The starting design is an antibody Fv against a CoA-binding domain-containing protein. Residues are numbered sequentially along each chain.

Target: MTFINPSNEEIYSILEKAKRIAVVGLSNKPERTSYHVSQVMQSAGYEIIPVNPVLAGQKILGETVYATLQEVPGQIDIVDIFRRSEFLLDIAKEFNKIDADVFWAQLGIEDEETATYLKEHGHQVIMNRCIKIEYGKMNEVK

Starting design: VH: QVQLQESGPGLVKPSETLSLTCTVSGFSISKYAWHWVRQAPGKGLEWLGVIYQDGSTSYNTPFTSRLTISVDTSKNQFSLKLSSVTAADTAVYYCARAHFDYLDHWGQGTLVTVSS VL: EIVLTQSPDFQSVTPKEKVTITCRASQSVIGSLHWYQQKPDQSPKLLIKHASTLHSGIPSRFSGSGSGTDFTLTINSLEAEDAATYYCQQTFQAPYTFGQGTKLEIK

The two are predicted to dock like this:
Amino acid sequence: MTFINPSNEEIYSILEKAKRIAVVGLSNKPERTSYHVSQVMQSAGYEIIPVNPVLAGQKILGETVYATLQEVPGQIDIVDIFRRSEFLLDIAKEFNKIDADVFWAQLGIEDEETATYLKEHGHQVIMNRCIKIEYGKMNEVK
Amino acid sequence: QVQLQESGPGLVKPSETLSLTCTVSGFSISKYAWHWVRQAPGKGLEWLGVIYQDGSTSYNTPFTSRLTISVDTSKNQFSLKLSSVTAADTAVYYCARAHFDYLDHWGQGTLVTVSS
Amino acid sequence: EIVLTQSPDFQSVTPKEKVTITCRASQSVIGSLHWYQQKPDQSPKLLIKHASTLHSGIPSRFSGSGSGTDFTLTINSLEAEDAATYYCQQTFQAPYTFGQGTKLEIK
Repeated sequence: MTFINPSNEEIYSILEKAKRIAVVGLSNKPERTSYHVSQVMQSAGYEIIPVNPVLAGQKILGETVYATLQEVPGQIDIVDIFRRSEFLLDIAKEFNKIDADVFWAQLGIEDEETATYLKEHGHQVIMNRCIKIEYGKMNEVK
Repeated sequence: QVQLQESGPGLVKPSETLSLTCTVSGFSISKYAWHWVRQAPGKGLEWLGVIYQDGSTSYNTPFTSRLTISVDTSKNQFSLKLSSVTAADTAVYYCARAHFDYLDHWGQGTLVTVSS
Repeated sequence: EIVLTQSPDFQSVTPKEKVTITCRASQSVIGSLHWYQQKPDQSPKLLIKHASTLHSGIPSRFSGSGSGTDFTLTINSLEAEDAATYYCQQTFQAPYTFGQGTKLEIK
């Protein structure tokens, strides 16, 4: 089965409704893509919740870093992932254990087995898309 | 060895369609976003548009009715068509690859002159 | 659309000088601002990405700073080969506009 992302309209609806974004693999280094993308989303009004086991207890973008998705309190609208594709299935299994709506793997990150697993468990999946770029495209709708 | 090369007619008559192709070598076109940028003689850079890996496009406002960017993954190429050209469309046309959102590789550019 | 205004439009500079070029955005672009160098009769070349990150292979005499609406490209100890036109570009919101350019010439 070949994974196909949701339509652009569906992706824009996800972004319009979302408020809380847990970011897996968010770096504390401003030069890293994960930091820049998350900073843009935070400035757009989204709550950014960093998840990084190595950096747990620190602050990134002014927000406390959790070691795991399971430690994040409350419902999560989007789990946004900046980890290499080989880690996606393990992250998806953790995703399946929490109250979260959308699994979003960033640009250059995708895995067919992970997509199959998540869809079989009834989750919405986006892969190989930059959340910042999609947010920008949504705002220019013609 | 990543290379982008523009090709197409160097002379186009007014009211006709300008058509250019960018040939990409050294990496897969399906994994990146691709931009067209132009530069009129003696002037600055003007962003024209982008095609993303999902086939969606975004065009600069003055060009939305005249510009089409498309991809042919089997040939590892993407193209630009600009309809109803005038002398104001005379420029060097560049194709470029976006890594994430910045243009890290550029073609050599090709001059297109719009003249009778 | 977001307009980028560069200053100065043109500057004649002496080798070894420190040169500063500014880019002002009509609205915040956060850090989605990049700098390109275009030497005469050449394609543009990426120098700085995301306001302050030096692109691979670019000499350390180039640096970038700023956030929001005000950005600066700095060339420490200018060299003759740096004679070029410099452009900023924002990629926060389409259309992904360029500044009008700053031309540097060596005295």

The Fv sits across two largely helical stretches of the target. Its light chain lies along target His36 to Ser43, while heavy-chain CDR-H2 meets target Arg129 to Glu140. CDR-H3 reaches both stretches, with heavy-chain Asp101 forming a salt bridge to target Lys132. All structures and binding outcomes here are computed, not measured.

## Light-chain A94D

Light-chain Ala94 in CDR-L3 rests against target Glu140. According to the prediction, A94D makes the binder worse at holding the target. No reliable pose emerges, but a carboxylate beside Glu140 would probably be repelled.

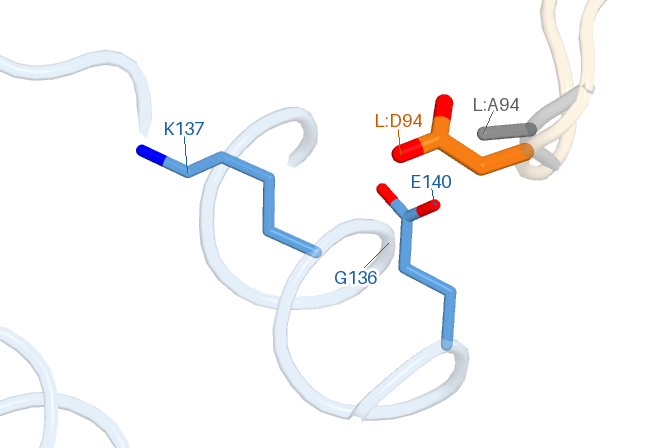
Light-chain A94D is overlaid on the earlier pose, with the old side chain gray, the new one orange, and target Gly136, Lys137 and Glu140 blue. These views use one predicted model apiece and draw its polar contacts as dashes; the text goes by what most predictions agree on, which may be fewer bonds.

## Light-chain G31L

Light-chain Gly31 in CDR-L1 only grazes target His36. What G31L produces is weaker predicted binding. The variant's placement is uncertain; there may be too little room for leucine, or the loop may need glycine's flexibility.

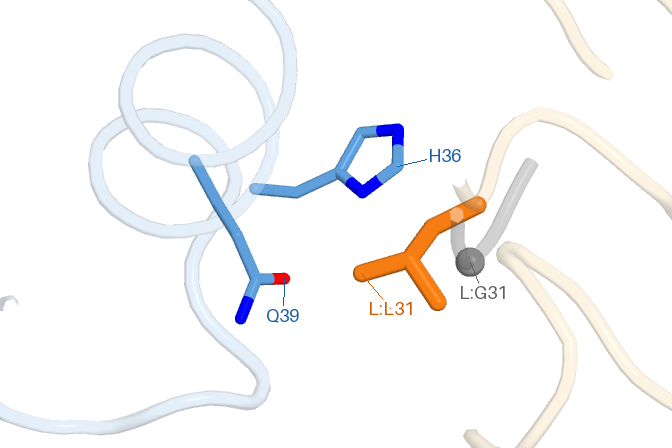
Light-chain G31L is shown with target His36 and Gln39.

## Light-chain S32Y

Light-chain Ser32, also in CDR-L1, hydrogen-bonds to target His36 and Lys132. With S32Y in place, the target is predicted to be engaged less well than by the running best. The new contacts are unclear, though tyrosine's hydroxyl likely sits too far out to replace serine's.

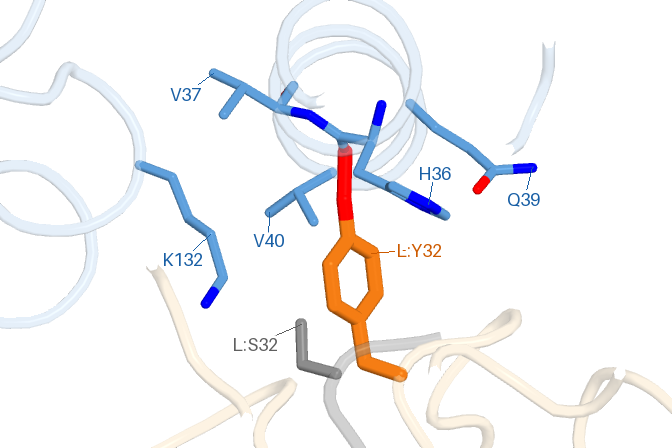
Light-chain S32Y is shown with target His36, Val37, Gln39, Val40 and Lys132.

## Light-chain S32H

Histidine now replaces the same serine, the partner of target His36 and Lys132. S32H is computed to be unfavorable for binding, and it yields no dependable pose. Histidine can form hydrogen bonds, but like tyrosine it may be too bulky here.

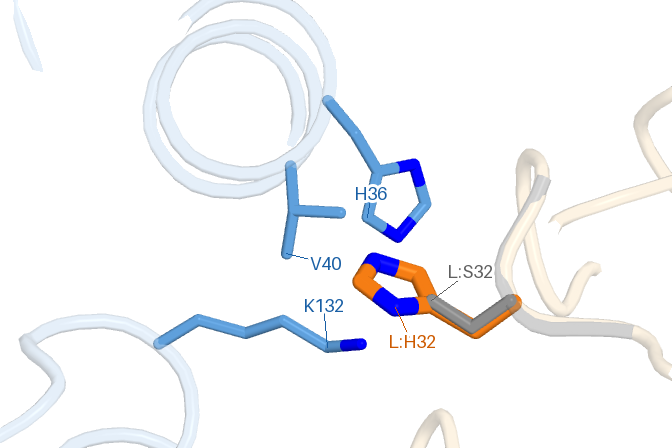
Light-chain S32H is overlaid on the earlier pose beside target His36, Val40 and Lys132.

## Light-chain F92R

Light-chain Phe92 in CDR-L3 lies against target Val40. With F92R, the binder is expected to bind less tightly. The arginine cannot be placed with confidence, but its charged group is presumably a poor substitute for a ring covering a hydrophobic valine.

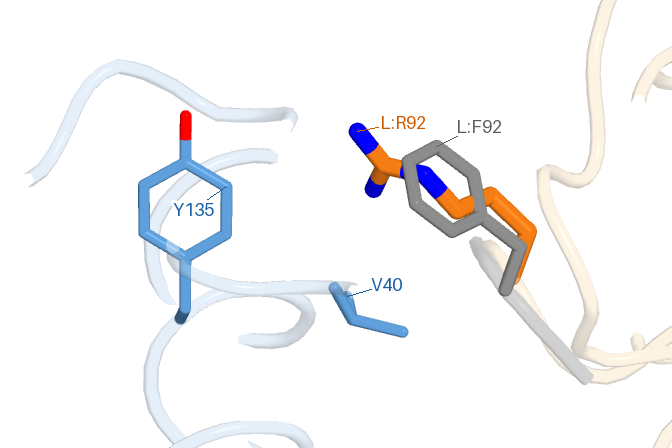
Light-chain F92R is shown with target Val40 and Tyr135.

## Heavy-chain Y52L

Heavy-chain Tyr52 in CDR-H2 presses against target Ile133 and Lys137. According to the prediction, Y52L loosens the binder's hold on the target. The resulting geometry is unsettled; leucine may lack the reach and flat face to cover both residues. The starting design remains the running best.

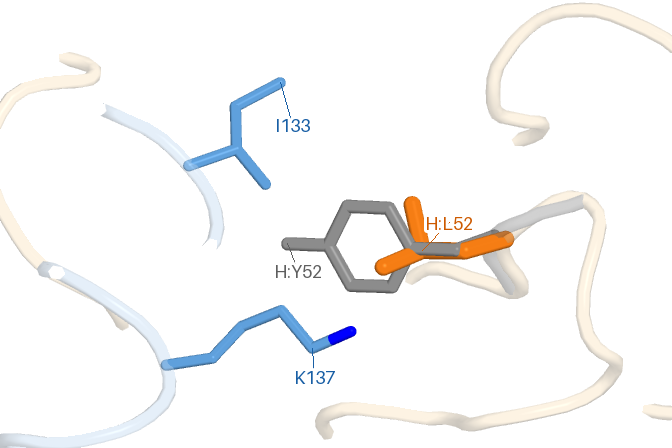
Heavy-chain Y52L is overlaid on the earlier pose beside target Ile133 and Lys137.

## Heavy-chain F100L

Heavy-chain Phe100 in CDR-H3 contacts target Thr33, His36, Val37 and Cys130. F100L produces much tighter predicted binding and is carried forward. Of those partners, leucine retains only Cys130, so the contacts alone do not explain the gain. Perhaps the ring crowds this spot, and a smaller hydrophobic side chain lets the surrounding loops settle.

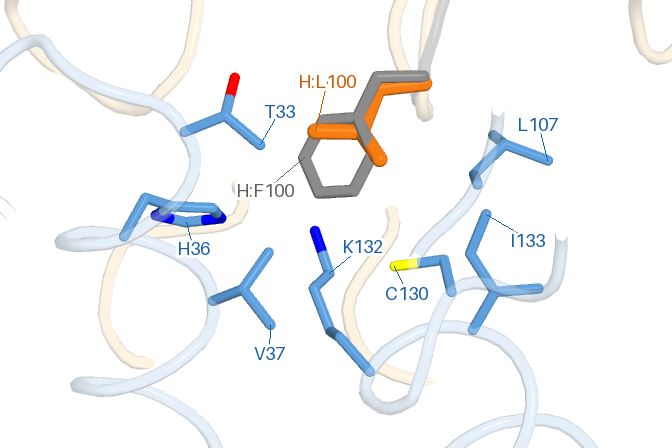
Heavy-chain F100L is shown with target Thr33, His36, Val37, Leu107, Cys130, Lys132 and Ile133.

## Heavy-chain Y52M

This variant puts methionine where heavy-chain Tyr52 meets target Ile133 and Lys137. With Y52M in place, the modelled target is engaged far worse than by the running best, and no trustworthy pose results. Since neither leucine nor methionine stands in for tyrosine, hydrophobicity alone seems insufficient, and the rigid ring probably matters.

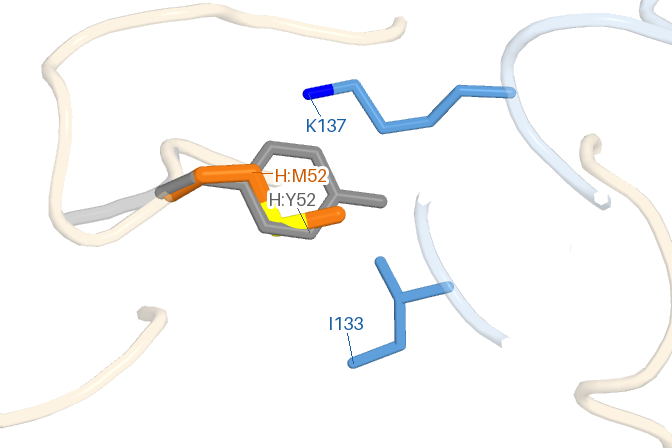
Heavy-chain Y52M is overlaid on the earlier pose beside target Ile133 and Lys137.

## Heavy-chain H99E

Heavy-chain His99 in CDR-H3 has no consistent contact with the target. H99E is predicted to be strongly favorable for binding and joins F100L in the running best. The glutamate merely brushes target Leu107, which hardly accounts for the effect. Its charge might suit a site bearing target Arg129 and Lys132, or it might alter the loop's shape.

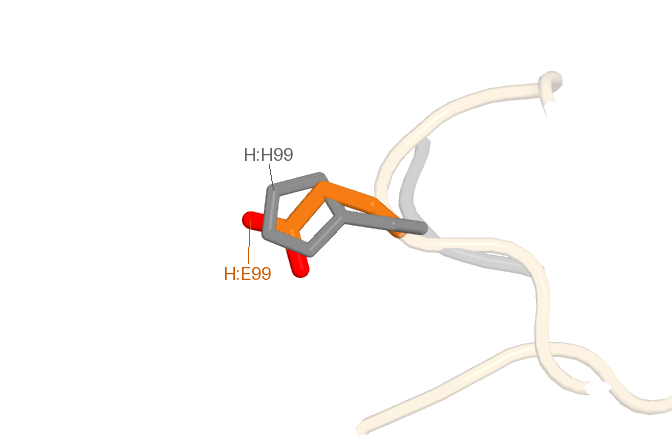
Heavy-chain H99E is shown with no target residue near enough to draw.

## Light-chain I30V

In the running best, light-chain Ile30 in CDR-L1 sits against target Gln39, Val40 and Ser43. With I30V, the binder is expected to bind more tightly, and the mutation is kept. Valine still meets Gln39 and Val40 but gives up Ser43. Being one carbon smaller, it may fit the helix more comfortably while preserving a branched hydrophobic surface.

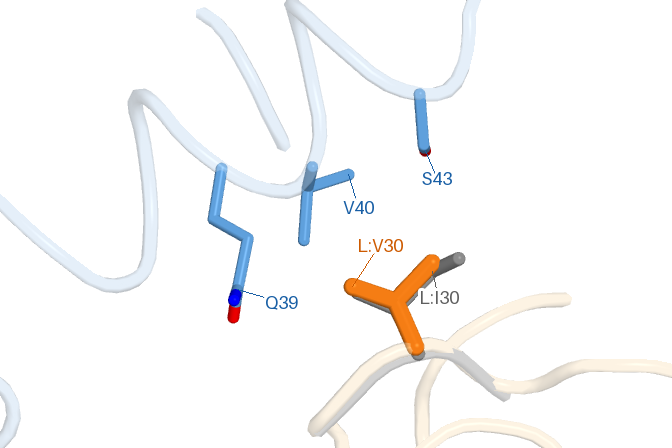
Light-chain I30V is shown with target Gln39, Val40 and Ser43.

## Light-chain V30G

Glycine removes the side chain that light-chain Val30 offers to target Gln39 and Val40. According to the prediction, V30G makes the binder worse at holding the target, so valine stays.

Glycine only skims target Ser43. Light-chain Ser32 also loses its hydrogen bonds to target His36 and Lys132, and light-chain Thr53 leaves target Glu31. New contacts form from heavy-chain Thr61 to target Val141 and Lys142, and from the light-chain Thr91 backbone to target Lys132. This rearrangement suggests that a modest side chain here helps seat the whole Fv.

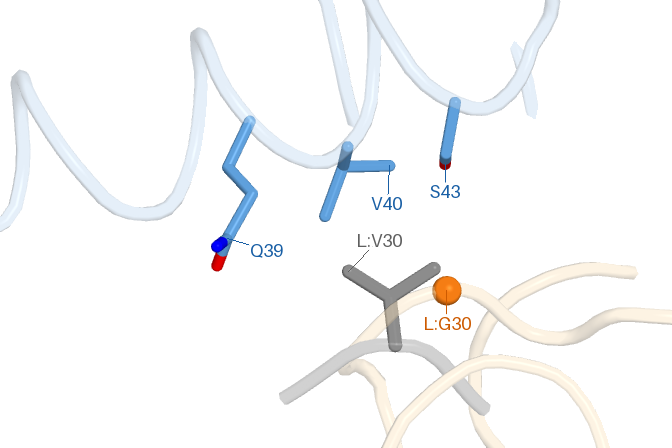
Light-chain V30G is shown with target Gln39, Val40 and Ser43.

## Heavy-chain S56M

Heavy-chain Ser56 in CDR-H2 hydrogen-bonds to target Lys137. S56M leaves predicted binding essentially unaltered and is not kept. Methionine lies against the same lysine, so nonpolar contact apparently makes up for the lost hydrogen bond.

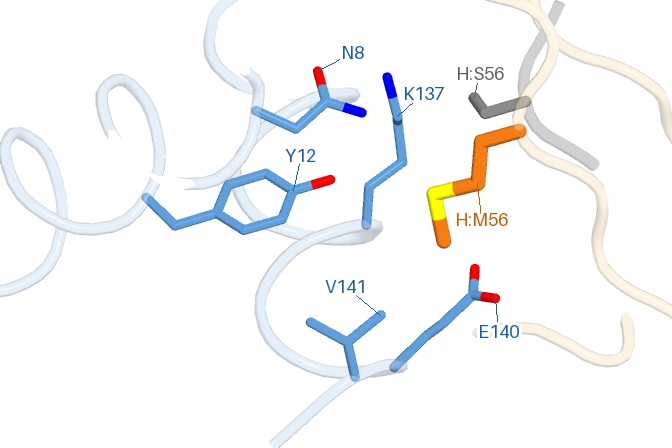
Heavy-chain S56M is shown with target Asn8, Tyr12, Lys137, Glu140 and Val141.

## Light-chain T53N

Light-chain Thr53 in CDR-L2 leans on target Glu31. With T53N in place, the target is predicted to be engaged about as well as by the running best, which keeps threonine. Asparagine preserves the contact and adds a hydrogen bond to the Glu31 backbone, while the light-chain Thr91 backbone bonds to target Lys132. These bonds may do little more than replace bonds to water.

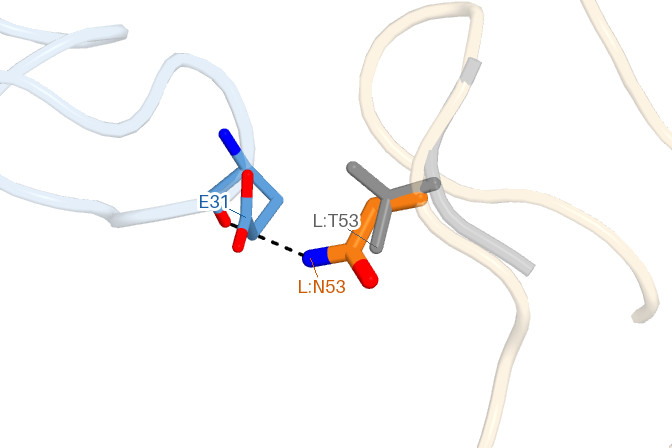
Light-chain T53N is shown with target Glu31.

## Light-chain S32H in the current background

In the running best, light-chain Ser32 still hydrogen-bonds to target His36 and Lys132. Here S32H is computed to be strongly unfavorable for binding, and serine stays. The pose is again uncertain, and the intervening mutations seem to have made no room for a ring.

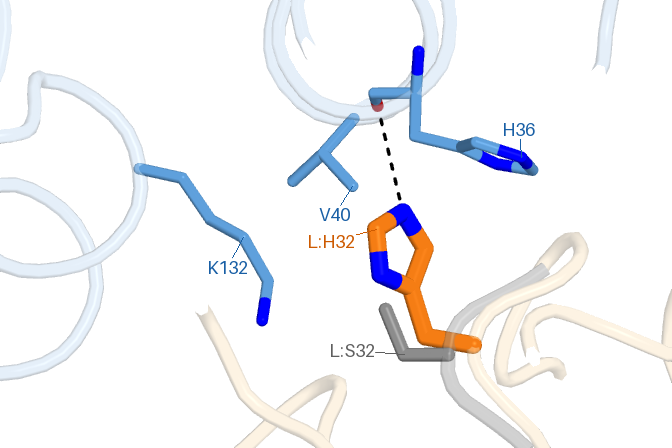
Light-chain S32H is shown with target His36, Val40 and Lys132.

## Light-chain A94L

Leucine replaces light-chain Ala94, which touches target Glu140. With A94L, the binder is expected to bind more tightly, and the mutation is kept. Leucine reaches target Lys137 as well as Glu140, and the light-chain Thr91 backbone gains a hydrogen bond to target Lys132. Charged side chains have nonpolar stems, which leucine can probably cover without the repulsion that aspartate would bring.

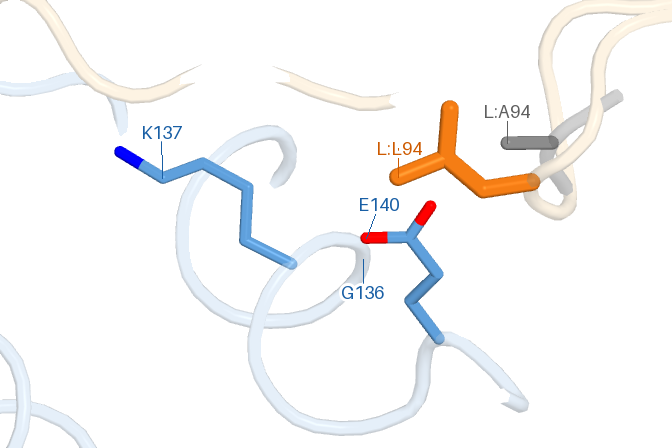
Light-chain A94L is shown with target Gly136, Lys137 and Glu140.

## What the target wants

The best design overall carries heavy-chain H99E/F100L and light-chain I30V/A94L, and its predicted binding is far better than that of the start.

Final design: VH: QVQLQESGPGLVKPSETLSLTCTVSGFSISKYAWHWVRQAPGKGLEWLGVIYQDGSTSYNTPFTSRLTISVDTSKNQFSLKLSSVTAADTAVYYCARAELDYLDHWGQGTLVTVSS VL: EIVLTQSPDFQSVTPKEKVTITCRASQSVVGSLHWYQQKPDQSPKLLIKHASTLHSGIPSRFSGSGSGTDFTLTINSLEAEDAATYYCQQTFQLPYTFGQGTKLEIK

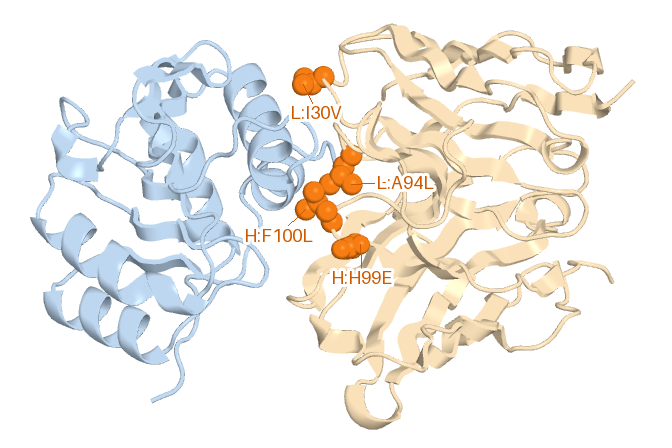
The whole final complex is shown with the target pale blue, the binder pale orange, and side chains that differ from the start as orange spheres.

The predictions favor hydrophobic side chains of the appropriate size: leucine over phenylalanine at heavy-chain 100, valine over isoleucine or glycine at light-chain 30, and leucine over alanine at light-chain 94. They also favor keeping the aromatic rings of heavy-chain Tyr52, on target Ile133 and Lys137, and light-chain Phe92, on target Val40.

Among polar residues, they prefer the small light-chain Ser32 beside target Lys132 and, for reasons the contacts leave open, glutamate at heavy-chain 99. The confidently modelled final interface also retains salt bridges from heavy-chain Asp54 to target Arg129 and Lys137, and from heavy-chain Asp101 to target Lys132, although no variant tests them.

Methionine at heavy-chain 56 and asparagine at light-chain 53 are tolerated without benefit. The predictions disfavor bulk at light-chain 31 and 32, arginine at light-chain 92, aspartate at light-chain 94, and leucine or methionine at heavy-chain 52.